# Single and paired swaps in a minibinder against a Raineyella flavin reductase family protein

The target was a flavin reductase family protein from Raineyella.

Target sequence: MTDDARTDEQLGAEDFRAVFRRHAGGVAVVTAVGPDGPRGFTATSVVSVSVDPAYFAFSVNATSSSRAVIEAADGVVVNVLSAAQSDVAARFAAPAQDRFAGIATEVLPGGEIVLSGAVGWVQGRIEQRIDIAGSLLVIARAVRADLGPRAFPLVYVDHAYHRLSEDSRLR

Starting binder sequence: HPSPEEQEEFRRALAEGKAKTEAVIQRLVDDGIVKSEAAKGRLMFMLLPIFYAKAAGESPDEANNEFGIDN

Co-folded model of the target and the binder:
């Protein structure tokens, strides 16, 4: 056992978690079509990877209710949520049998679901699924995208949803 | 207050997770999918909470509540 400088070079989970709780993230709902109909989950892990060719990535927890659908799906849609959609974000993060109930949607060719009101969406084809410590890293090639109505984005930080607005814009 | 043995096991588990992720990212570089240091950073940043949770013995659900939402 050592208490020297080498021990202090390794960041502990508590300190790491405390810093990252303050890192604001964008909020999306990832949708896919499963054998029993559409499925979706809320994610703050969606990142762009490359522009040409266009790739994006996201992770799925080992115990996510959507894990099996993502393992089987060919395609996904990333729905970037607006500030008006915190109830949608909460819905797709909570245990529920009918996450889509009462939510306006549009269906893309191939059956994938766009959530109406999103500030934008990207349709992807999953090319790789990589196990990382029990979670699934998904690499998808973007094949179609569009913008929704002009609206401010939804933000997640410190276990809470926040909105941007004209009042939050710095000059 | 974790014991010295618990601290060392955490370090080892975290190092294994980081090494696996670095190898995955390098494979994606070799495949032409990851083309910039910024993209490598975004992927590492996305995956770090998963390593820390596993190394600490936490479930993925606990990690979600502390690091963001991936469910």

Nothing was measured in a laboratory: all structures were computed, and each outcome was judged from the predicted interface.

## 1. R11Q

R11Q left predicted binding essentially unchanged. In the binder's first helix, R11 had rested against target Q10, whereas the glutamine only grazed target Q10 and L11. The arginine's contact therefore seemed to contribute little, and the starting design remained the current lead.

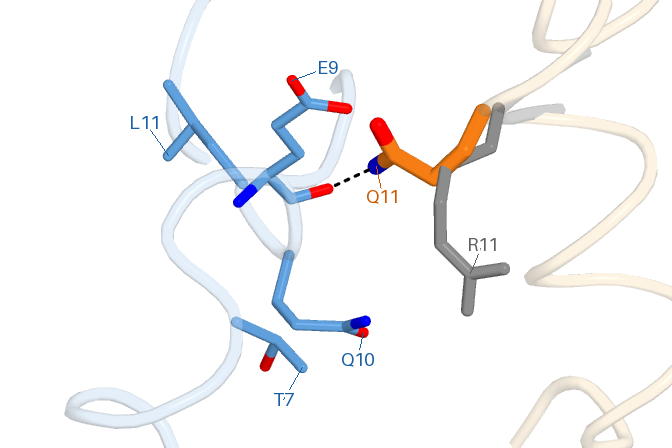
R11Q near target Q10 and L11, with the old side chain in gray, the new one in orange and target residues in blue. Each close-up shows one of several predicted models, with close polar atoms joined by dashes; the text goes by what most predictions agree on, which may be fewer bonds.

## 2. M46N+E66F

The M46N+E66F mutant was a poorer predicted binder and was dropped. In the second helix, M46 had nestled among target V47, A57, F58 and L137, but the shorter, polar asparagine reached only target S45. In the third helix, E66F removed a salt bridge to target R21, kept contact with R17 and added F16. Lost hydrophobic packing at position 46 was a plausible cause, although the two swaps were not separated.

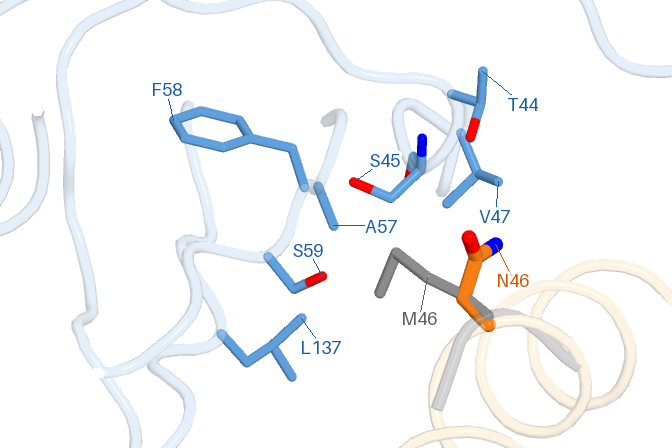
M46N among target S45, V47, A57, F58 and L137.

## 3. E66L

With E66L, predicted affinity held steady, and the swap was not kept. The leucine still lay against target R17 but could not form the salt bridge to R21. That bridge thus appeared dispensable in this background, which pointed toward M46N as the costlier part of the previous mutant without proving it.

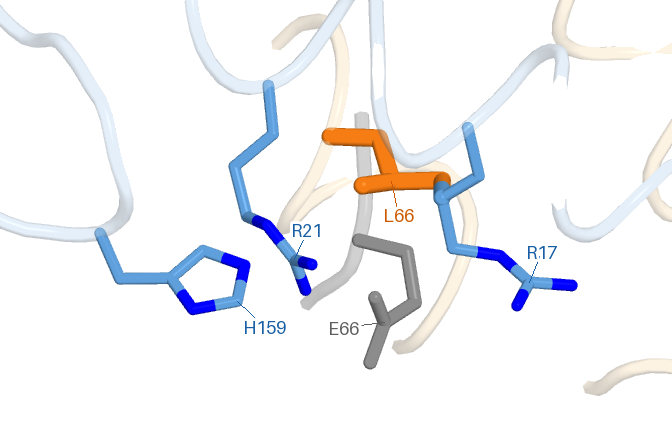
E66L beside target R17, R21 and H159.

## 4. L28K

Predicted affinity fell sharply with L28K, which was rejected. The first-helix leucine had made a hydrophobic contact with target I139. The lysine instead lay along target Q128 and I130 and hydrogen-bonded to Q128, while binder D31 lost its own bond to that residue. A charged group probably suited this largely nonpolar strand surface badly, and the new hydrogen bond did not compensate.

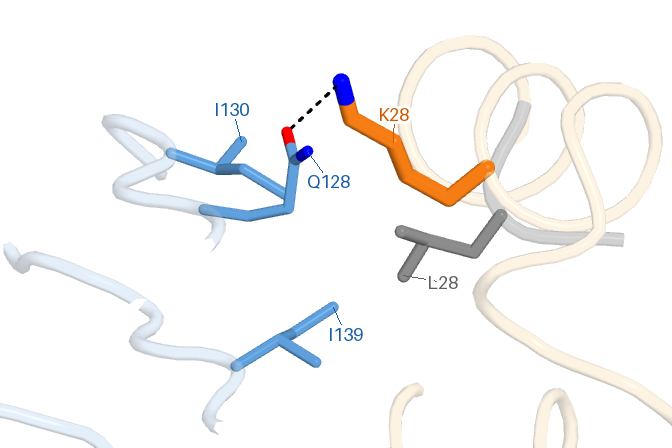
L28K with target Q128, I130 and I139.

## 5. N65Y

N65Y made no appreciable difference to predicted binding, so the current lead stood. The backbone of N65, in the third helix, had hydrogen-bonded to target H159, while the tyrosine found no consistent partner. That bond apparently mattered little.

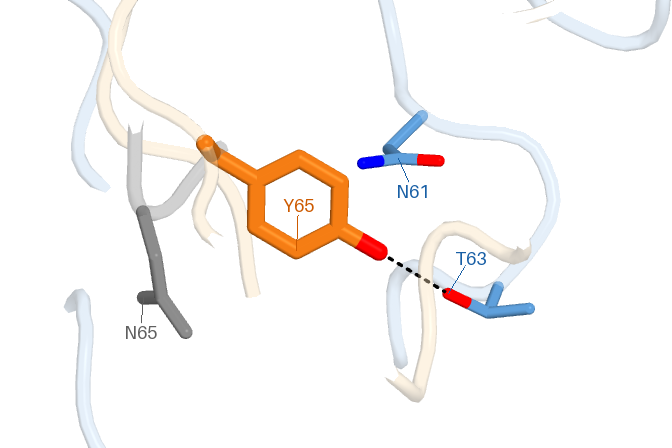
N65Y near target N61 and T63.

## 6. D70I

D70I was predicted to strengthen binding, and the mutant became the current lead. In the binder's C-terminal loop, the aspartate had hydrogen-bonded to target S45 and S59. The isoleucine settled instead against target T42, T44, Y156 and Y161, with its backbone hydrogen-bonded to T44. Binder I69 had occupied this site in the starting design, so the tail appeared to have shifted by one residue.

Binder N71 now bonded to target S59, while F10 and P49 lost some target contacts. The gain may have come from seating a hydrophobic side chain by the tyrosines in a more favorable tail arrangement.

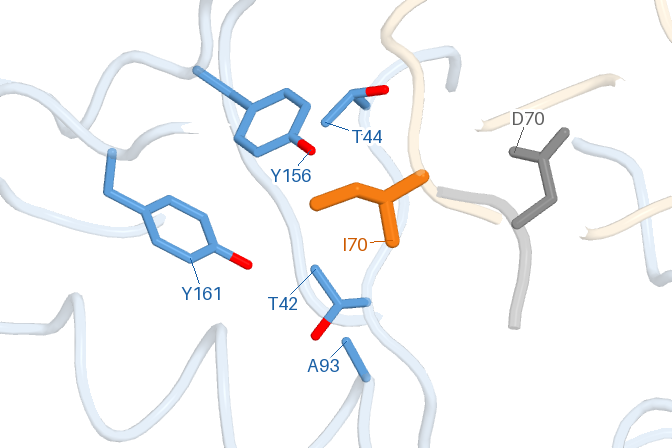
D70I, with the old binder laid onto the new pose, among target T42, T44, Y156 and Y161.

## 7. L47F

The modelled interface deteriorated with L47F, and leucine was retained. The phenylalanine preserved this second-helix position's contacts with target I132 and L137 and also reached S59. However, binder M46 lost contact with target S45, and binder I50 with target I132. The larger ring probably disturbed the fit of its neighbors.

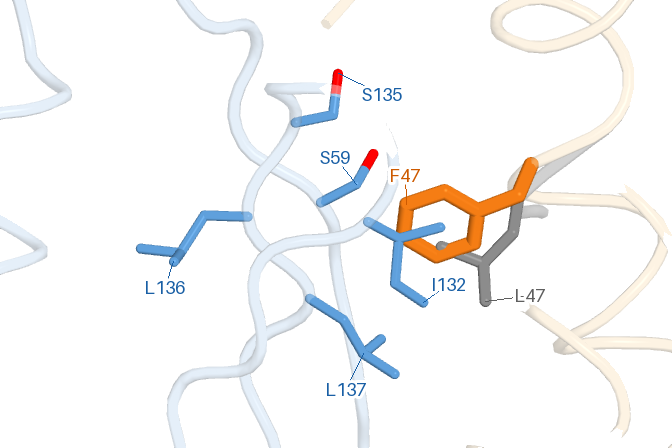
L47F against target S59, I132 and L137.

## 8. K54R

Predicted binding was unchanged by K54R, which was not carried forward. Lysine and arginine both touched target A133 from the second helix, consistent with one long, positive side chain standing in for another.

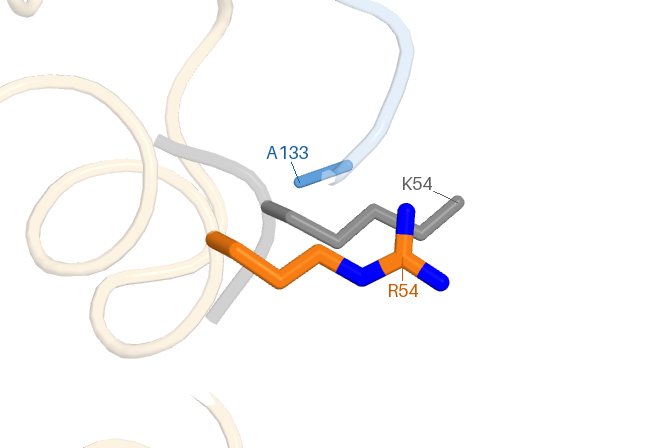
K54R next to target A133.

## 9. F67I+N71S

The F67I+N71S mutant roughly matched the current lead in predicted affinity and did not replace it. In the third helix, I67 kept the phenylalanine's contact with target R17 but exchanged F16 for F20. At the binder's C terminus, S71 still hydrogen-bonded to target S59 and touched V60, but lacked the asparagine's bonds to S45 and N61. Each swap may have been neutral, or their effects may have cancelled.

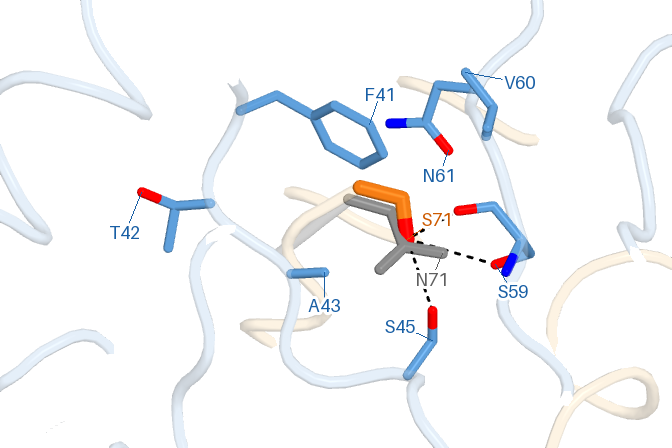
N71S near target S45, S59, V60 and N61.

## 10. E58L

Predicted affinity rose with E58L, which joined D70I in the current lead. E58, in the loop between the second and third helices, had formed a salt bridge with target R17. The leucine made no lasting target contact, and binder E66 paired with R17 instead. Any benefit was therefore probably indirect, perhaps because the two glutamates no longer competed for one arginine.

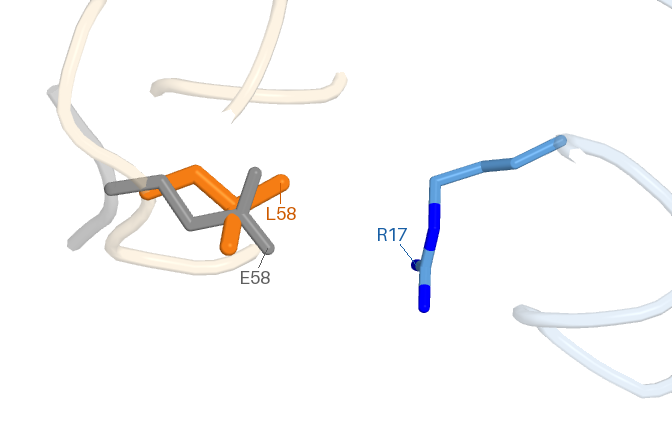
E58L near target R17.

## 11. L48V

L48V had a neutral effect on the modelled interface and was set aside. Both side chains met target F16 from the second helix, suggesting that a smaller hydrophobic residue sufficed there.

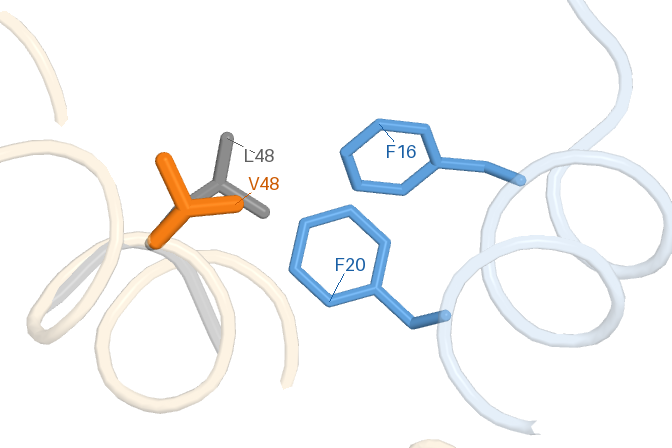
L48V facing target F16 and F20.

## 12. R11T+I70M

R11T+I70M improved predicted binding, and both swaps entered the current lead. R11 had only brushed target Q10, and the threonine had no regular contact at all. In the tail, M70 kept the isoleucine's contacts with target T42, T44, Y156 and Y161, along with the backbone bonding to T44.

The flexible methionine may have fitted this site better than the branched isoleucine, and the neutral R11Q result hinted that position 11 mattered little. However, the contacts did not explain the gain, and neither swap was tested alone.

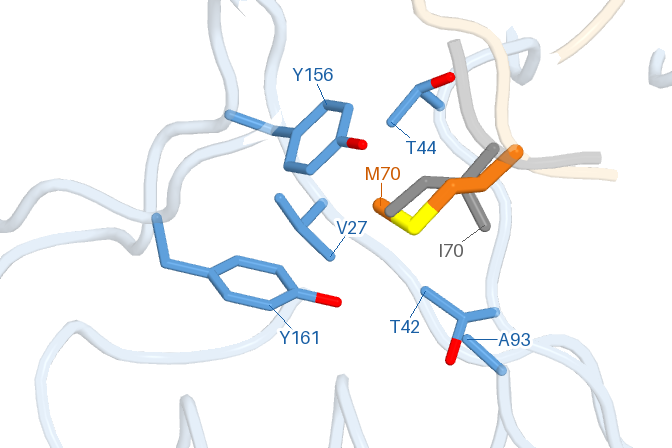
I70M among target T42, T44, Y156 and Y161.

## 13. D61H

D61H neither raised nor lowered predicted affinity appreciably and was not adopted. The third-helix aspartate had hydrogen-bonded to target N61 and T63, whereas the histidine engaged neither. Binder N64 and N71 gained bonds to target N61, possibly offsetting the loss.

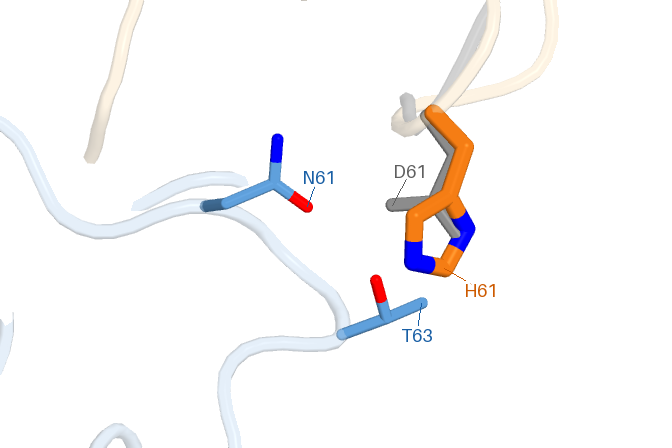
D61H beside target N61 and T63.

## 14. F45H

The F45H mutant was a comparable predicted binder, leaving the current lead in place. Like the phenylalanine, the second-helix histidine lay against target F20 and H23. A flat ring seemed adequate here even when it was more polar.

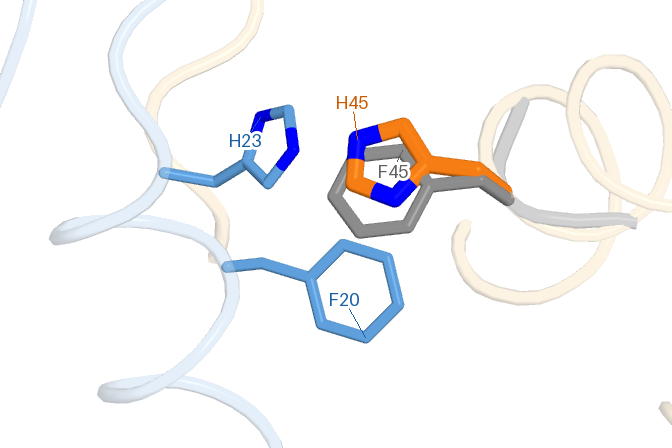
F45H against target F20 and H23.

## 15. I50Y

Predicted binding stayed about level with I50Y, and the swap was not kept. The tyrosine maintained this second-helix position's contact with target I132, extended to S135 and hydrogen-bonded to S59. The added contacts brought no clear benefit, perhaps because the new bond merely replaced bonds to water.

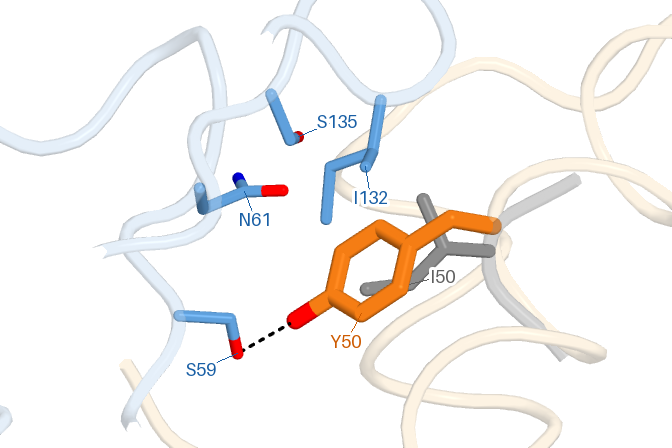
I50Y with target S59, I132 and S135.

## The final design and what the predictions favored

The best design overall was mutant 12, which differed from the start by R11T+E58L+D70M. It was a far better predicted binder than the starting design, and its interface was modelled with confidence.

Final binder sequence: HPSPEEQEEFTRALAEGKAKTEAVIQRLVDDGIVKSEAAKGRLMFMLLPIFYAKAAGLSPDEANNEFGIMN

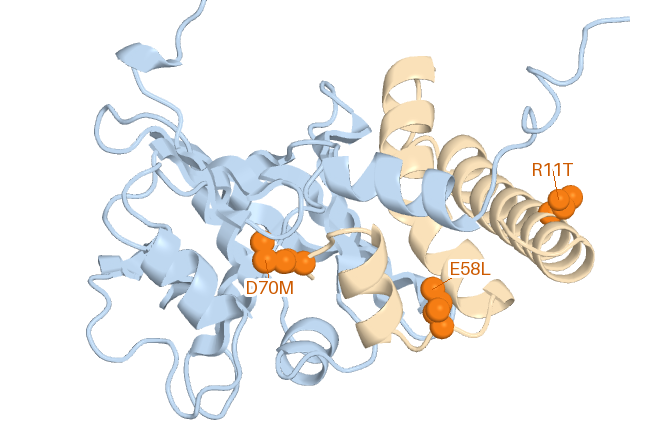
The whole final complex, with the target in pale blue, the binder in pale orange and the side chains that differ from the start as orange spheres.

The predictions favored hydrophobic side chains facing the target's strands: binder L28 against target I130 and I139, M46 against A57, F58 and L137, and L47 against I132 and L137. They also favored a hydrophobic residue at binder position 70, methionine in the best design, seated by target Y156 and Y161 with its backbone bonded to T44. Leucine was preferred to glutamate at binder position 58, leaving E66 to pair with target R17.

Binder positions 45, 48, 50 and 54 accepted swaps that preserved their contacts, and individual polar contacts at 61, 65 and 66 were dispensable where tested. The changes to avoid, according to the predictions, were above all a lysine at position 28, then a bulky ring at 47 and, less certainly, a short polar side chain at 46.